A phenylalanine on one helix of the target, a bacterial transcriptional regulator, sits amid a site of acidic side chains, hydrophobic patches and a short strand. The binder facing it is a nanobody, numbered sequentially along its chain. Every structure and effect described here is predicted, not measured.

Target: MSITRNFKETINARVQREPEFAKALLDEAASLFLNGEPETARLILRDLVNATTGFEKLASETSLPSKSLHRMLSAKGNPTMNNLTAIFTVLRKQLNVNLEVHTVSSS

Starting binder: QLQLVESGGGLVQAGGSLRLSCTASGSQHITGWFRQGPGKEREFVAVIGGGAGRQYYVDSVKGRFTISRDNAKNTLYLQMNSLKSEDTAVYYCAALVLVDVSLFYWGKGTRVTVSS

Predicted complex (target, then binder):
Amino acid sequence: MSITRNFKETINARVQREPEFAKALLDEAASLFLNGEPETARLILRDLVNATTGFEKLASETSLPSKSLHRMLSAKGNPTMNNLTAIFTVLRKQLNVNLEVHTVSSS
Amino acid sequence: QLQLVESGGGLVQAGGSLRLSCTASGSQHITGWFRQGPGKEREFVAVIGGGAGRQYYVDSVKGRFTISRDNAKNTLYLQMNSLKSEDTAVYYCAALVLVDVSLFYWGKGTRVTVSS
Repeated sequence: MSITRNFKETINARVQREPEFAKALLDEAASLFLNGEPETARLILRDLVNATTGFEKLASETSLPSKSLHRMLSAKGNPTMNNLTAIFTVLRKQLNVNLEVHTVSSS
Repeated sequence: QLQLVESGGGLVQAGGSLRLSCTASGSQHITGWFRQGPGKEREFVAVIGGGAGRQYYVDSVKGRFTISRDNAKNTLYLQMNSLKSEDTAVYYCAALVLVDVSLFYWGKGTRVTVSS
């Protein structure tokens, strides 16, 4: 028997079909930053922005140029802490959530 | 490119337990389980993040289902306890792959039937 064809879709389509998934993406992005994987975290934030506010609304809300935000959330981006905080603030408000952080044992 | 193969489905009596497995053939970051019951839309069940491994569950399975992964075997698990007839569905393994255009991949699914 043939092993399976995987069905695939864009993350925007998935978030539209399952809005609670957007909250999990935001939590994962924050966790990845805190655990030393910022490139992956930036890509998740990029996808989340595209699926929720879009970059034009994000630019308006943060008072940052859209082009700069695209660069900040690219694989090679390096946003300042203030800019990253502003981005998280817009997304938290859009999704109507707060983030909590708890330490756990590494094993 | 990424392949996801589910296993572990079957017929079980209400109140029983079943463990689903999903083996992946590539890199992924957010992995999880979705399900589709008869005549229903596919719905979220559980996901586990790639970072600290934080787990998220739909309310209807909290306390009964546990998602986990074994990175050495590149395998995702869903332990399902206290099964109810409403849990009857095809269960799909799913993964997010983060590239220039991020993609969400599905397996073919494994059927779980809970008899009342």

Each round changes binder residues in the template, the best design so far. The residues they touch belong to the target.

## Round 1: H29->Y

The binder's H29 rests against the target's T40. With H29->Y, the binder likely ranks alongside the template. Tyrosine keeps T40 and reaches L32, apparently adding too little to matter.

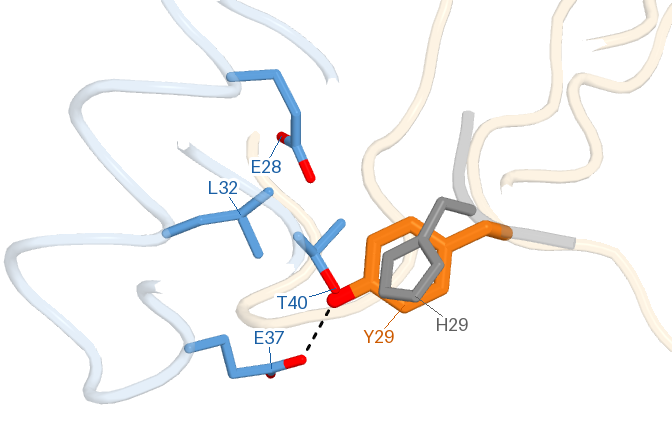
H29->Y near target E28, L32, E37 and T40, with the old side chain gray, the new orange and target residues blue. Throughout, dashed lines are the polar contacts of just the one model drawn; the text follows the consensus of the predictions, so the two can differ.

## Round 2: S102->H and F104->L

S102 hydrogen-bonds to target R46 and D47, while F104 pairs backbones with E9 and touches R14 and F21. This form is predicted to grip the target about as tightly. L104 preserves those contacts, and H102 trades serine's bonds for backbone pairing with I11, so gains and losses may cancel.

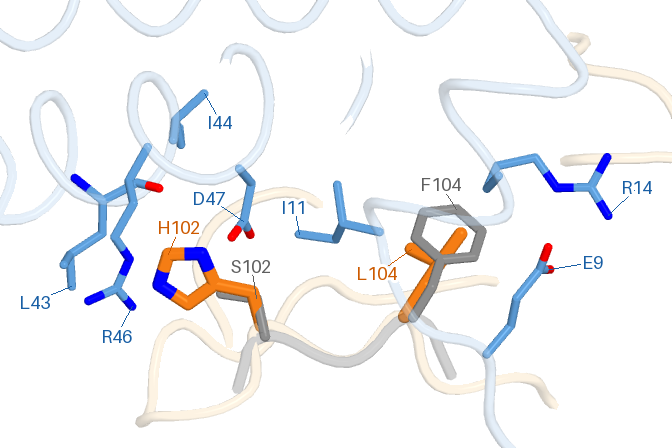
S102->H and F104->L near target E9, I11, R14, R46 and D47.

## Round 3: H29->Y and G51->H

H29 touches target T40, and the G51 backbone bonds to E28. Predicted affinity is essentially unaltered. H51 keeps that bond and adds L32 and N35, but Y29 merely grazes E28, perhaps offsetting the added packing.

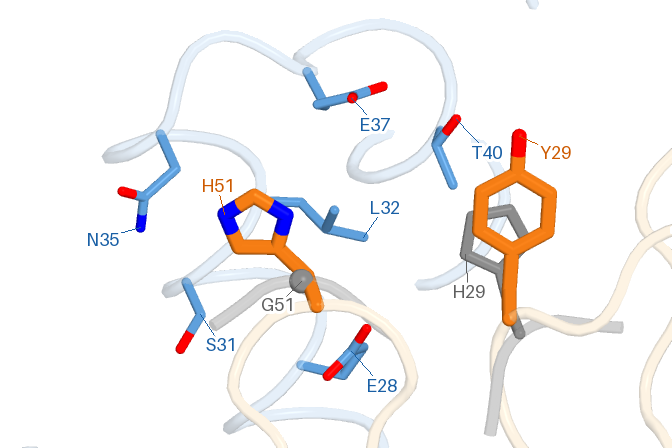
H29->Y and G51->H near target E28, L32, N35 and T40.

## Round 4: F104->T and Y105->W

F104 contacts target E9, R14 and F21, while Y105 skims F7 and K8. The thing to know is that this pair leaves modelled binding about the same. T104 bonds to the E9 backbone, W105 finds no lasting partner, and binder S102 loses its hydrogen bonds. New packing by binder I30 and V101 may compensate.

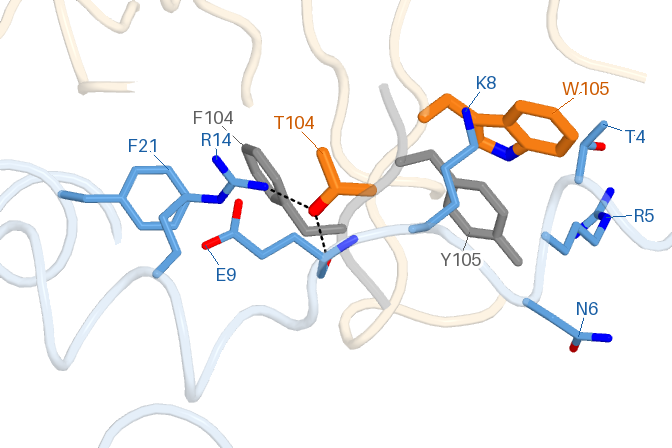
F104->T and Y105->W near target K8, E9, R14 and F21.

## Round 5: G49->Y

G49 only brushes target E28. Tyrosine here is a probable impairment. The variant cannot be placed reliably on the target, so contacts offer no explanation, though a ring may not fit where glycine sits.

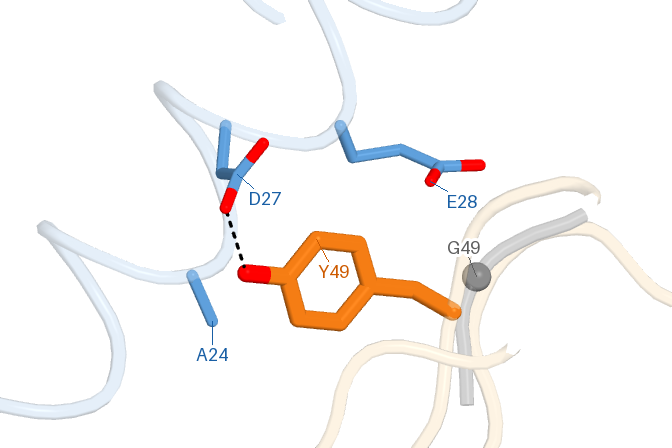
G49->Y near target A24, D27 and E28.

## Round 6: I30->Y and Y105->T

I30 leans on target E28, and Y105 lightly meets F7 and K8. Placed in the template, these changes shift predicted binding unfavorably. Y30 spreads across F21, A24, L25 and E28, while T105 scarcely reaches T4. The ring may disturb its neighbors, since binder H29 leaves T40, but neither change is isolated.

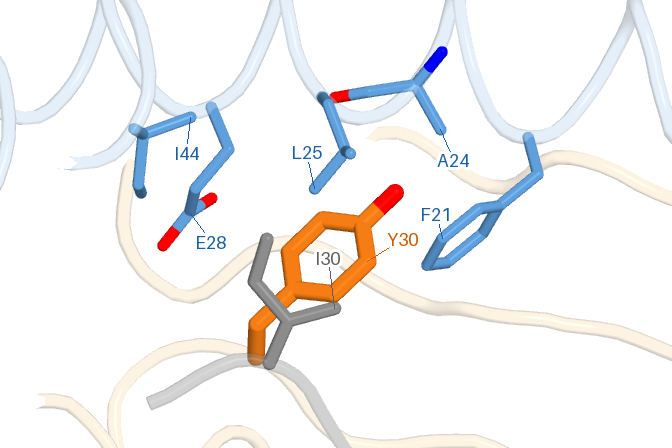
I30->Y near target F21, A24, L25 and E28.

## Round 7: L103->Y

L103 has no consistent target partner. With L103->Y, the binder likely ranks level with the template. Y103 meets target K8 while binder L98 leaves T40, plausibly an even trade.

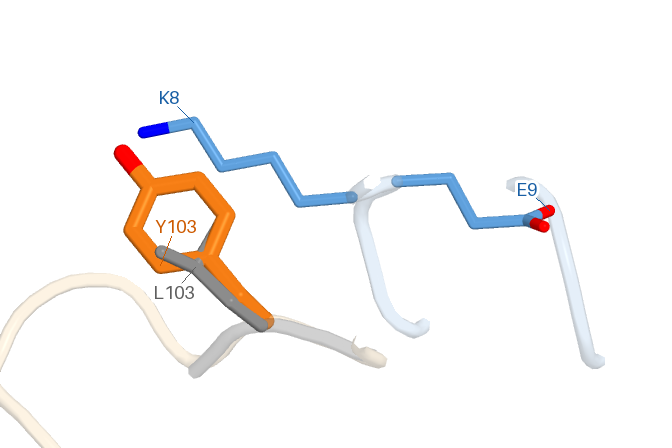
L103->Y near target K8 and E9.

## Round 8: F104->L

F104 pairs with the backbone of target E9 and lies against R14 and F21. The leucine form is predicted to grip more tightly and becomes the template. L104 retains E9 and R14, and binder I30 gains target I44. A smaller hydrophobic side chain may let the surfaces settle together, a benefit that H102 apparently masks in round 2.

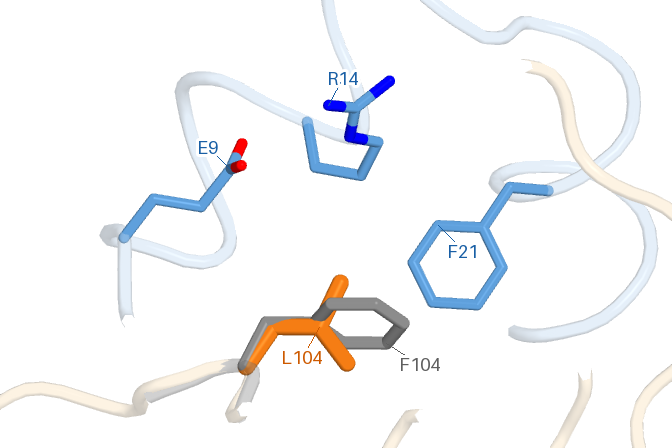
F104->L near target E9, R14 and F21.

## Round 9: Y56->R and S102->M

Y56 covers target A24 and D27. S102 now pairs backbones with I11, besides bonding to R46 and D47. Expected affinity holds steady. R56 forms salt bridges with E20 and D27, while M102 lies against I44 and D47. The charge pairing may balance the lost bonds to I11 and R46.

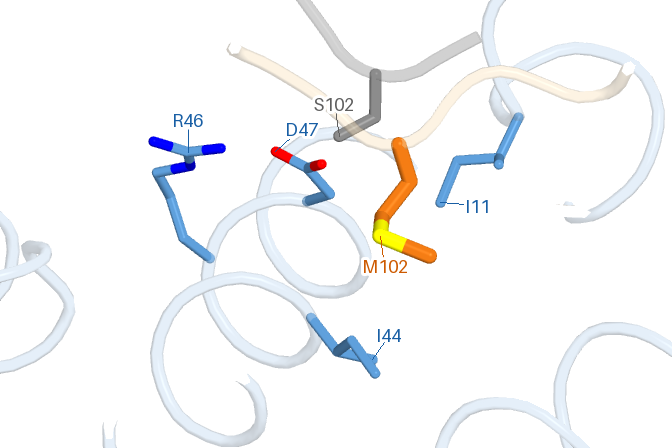
S102->M near target I11, I44, R46 and D47.

## Round 10: S102->K and L103->P

S102 bonds to target I11, R46 and D47, and L103 now touches T10. The point here is that the pair greatly weakens the predicted interaction. The binder shifts, neither new residue holds a contact, and binder L104 loses its pairing with E9. Proline lacks an amide hydrogen and constrains the backbone, so it plausibly disrupts the strand, though lysine may contribute.

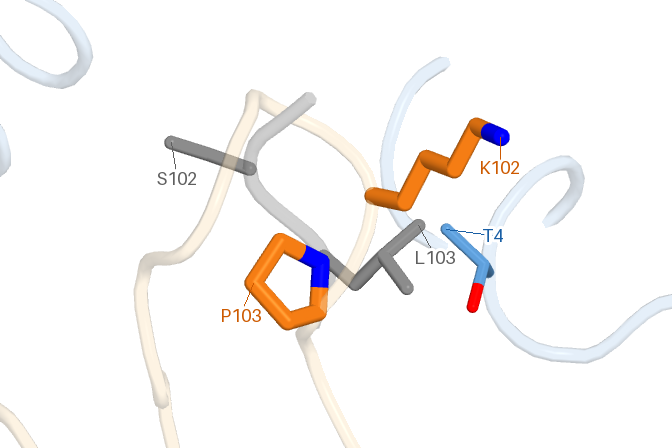
S102->K and L103->P with target T4, the old binder overlaid on the new pose.

## Round 11: L98->Y and L104->N

L98 nestles against target T40, L43 and I44, while L104 holds E9 and R14. Together the changes probably impair binding. Y98 adds a hydrogen bond to D47, but the binder moves and N104 pairs with N6 instead of E9. That slip along the strand may outweigh the added bond.

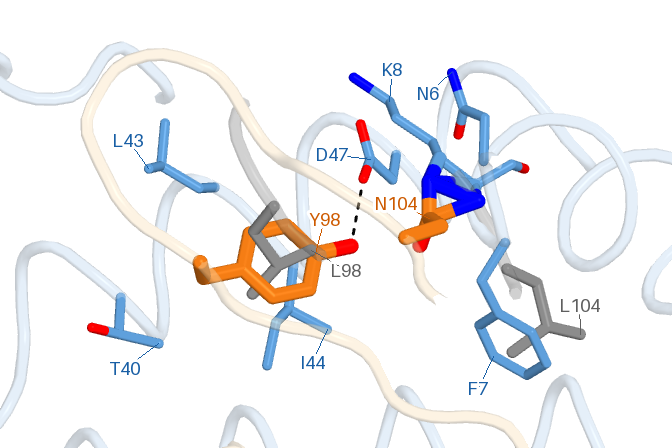
L98->Y and L104->N near target N6, K8, T40, I44 and D47.

## Round 12: G49->K and L98->I

G49 grazes target E28, and L98 covers T40, L43 and I44. In the template, these changes lower predicted binding. I98 keeps the same partners, and K49 gains a salt bridge to D27 and a hydrogen bond to S31. However, binder I30 and F34 lose packing and binder R42 approaches the similarly charged target R14, suggesting that accommodating lysine has costs elsewhere.

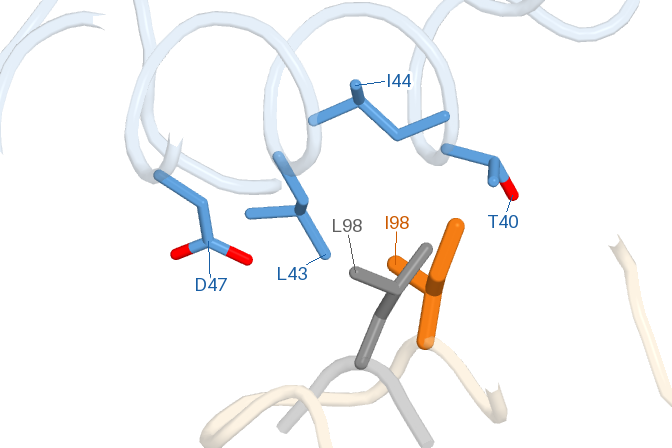
L98->I near target T40, L43, I44 and D47.

## Round 13: I30->F

I30 touches target E28 and I44. With I30->F, the binder likely ranks below the template. F30 covers F21, A24, L25 and E28 but gives up I44. As with tyrosine, the ring may fit awkwardly in the present surroundings despite its broader contact.

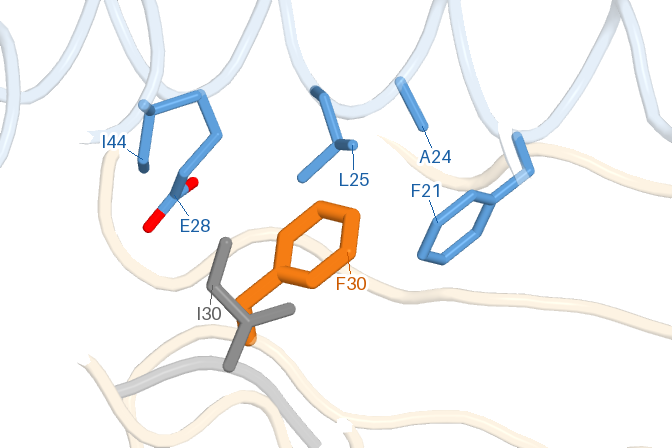
I30->F near target F21, A24, L25, E28 and I44.

## Round 14: I30->F and G51->V

I30 again starts against target E28 and I44, while G51 hardly reaches E28, L32 and E37. This form is predicted to hold the target more tightly, and both changes enter the template. F30 has the same partners as in round 13, and V51 settles against S31, L32 and N35. Valine is the only difference between these rounds, so its packing probably turns loss into gain. Its effect without F30 is untested.

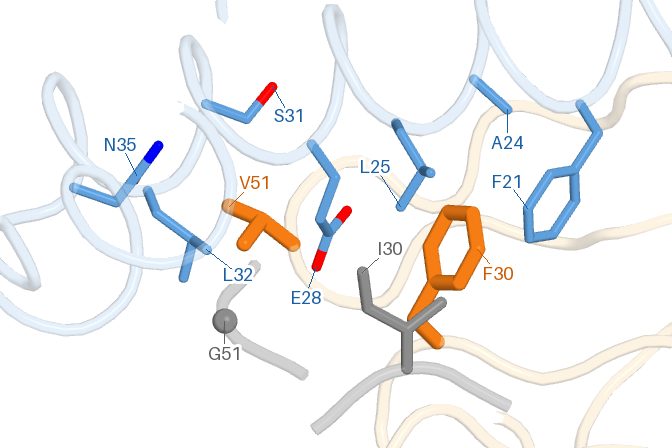
I30->F and G51->V near target A24, L25, E28, S31, L32 and N35.

## Round 15: S102->N and L104->A

S102 bonds to target I11 and D47, while L104 pairs with E9 and touches R14 and F21. Predicted affinity improves, and both changes are carried forward. Each position keeps its backbone pairing, and A104 now rests on I11. Less bulk at 104 may seat the strand better, although the credit cannot be divided.

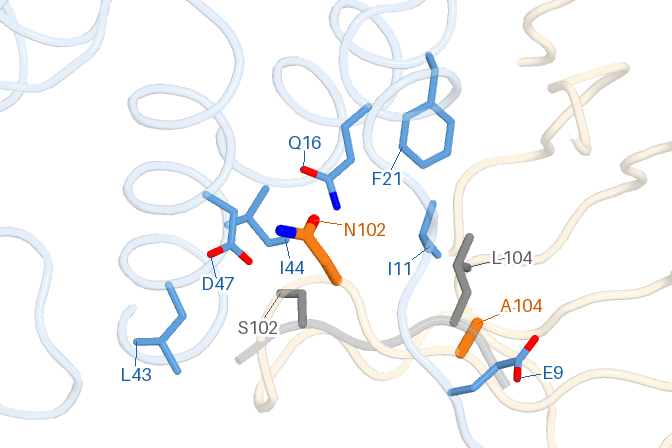
S102->N and L104->A near target E9, I11, F21 and D47.

## Round 16: F30->L and L98->K

F30 lies on target A24, L25 and E28, and L98 on T40 and I44. What matters is that this pair weakens the modelled interaction. L30 loses A24, and K98 only brushes T40. Reduced packing and a charge beside a hydrophobic patch are both plausible causes.

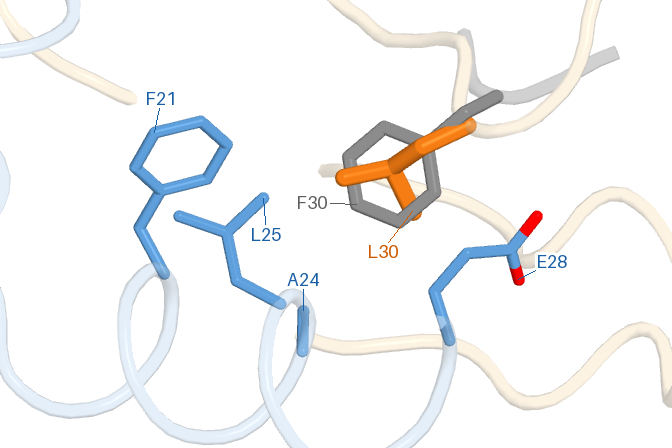
F30->L near target F21, A24, L25 and E28.

## What the target asks of a binder

The best design carries I30->F, G51->V, S102->N and F104->A, and its predicted binding is far better than the start's.

Final binder: QLQLVESGGGLVQAGGSLRLSCTASGSQHFTGWFRQGPGKEREFVAVIGGVAGRQYYVDSVKGRFTISRDNAKNTLYLQMNSLKSEDTAVYYCAALVLVDVNLAYWGKGTRVTVSS

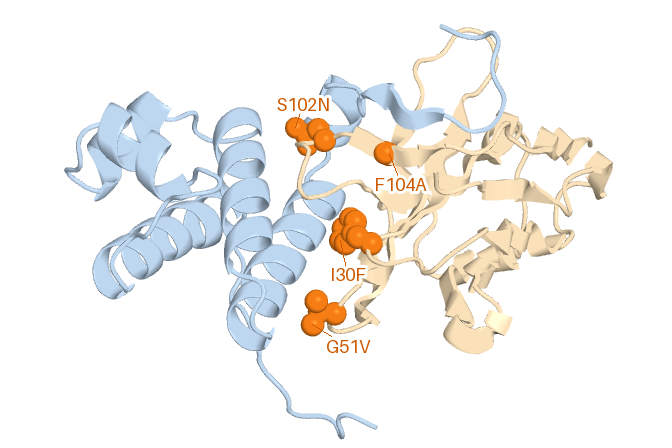
The final complex, with the target pale blue, the binder pale orange and side chains differing from the start as orange spheres.

The predictions favor a binder strand that pairs, backbone to backbone, through positions 102, 104 and 106 with target I11, E9 and F7. Position 104 does best with a nonpolar side chain smaller than phenylalanine: leucine alongside S102 or, better, alanine alongside N102.

Against the target's helices, they favor valine at binder 51 together with phenylalanine at 30, and retaining leucine at 98 over target T40 and I44. Binder F34, F44, V47 and L96, never varied, surround target F21, while binder R54 and Y56 bond to D27.

They disfavor large side chains at binder 49 and a ring at 30 while 51 remains glycine. Proline at 103, lysine at 98 or 102, and asparagine at 104 are also suspect, though each appears only in a paired change. Above all, they favor keeping the strand pairing intact and in register.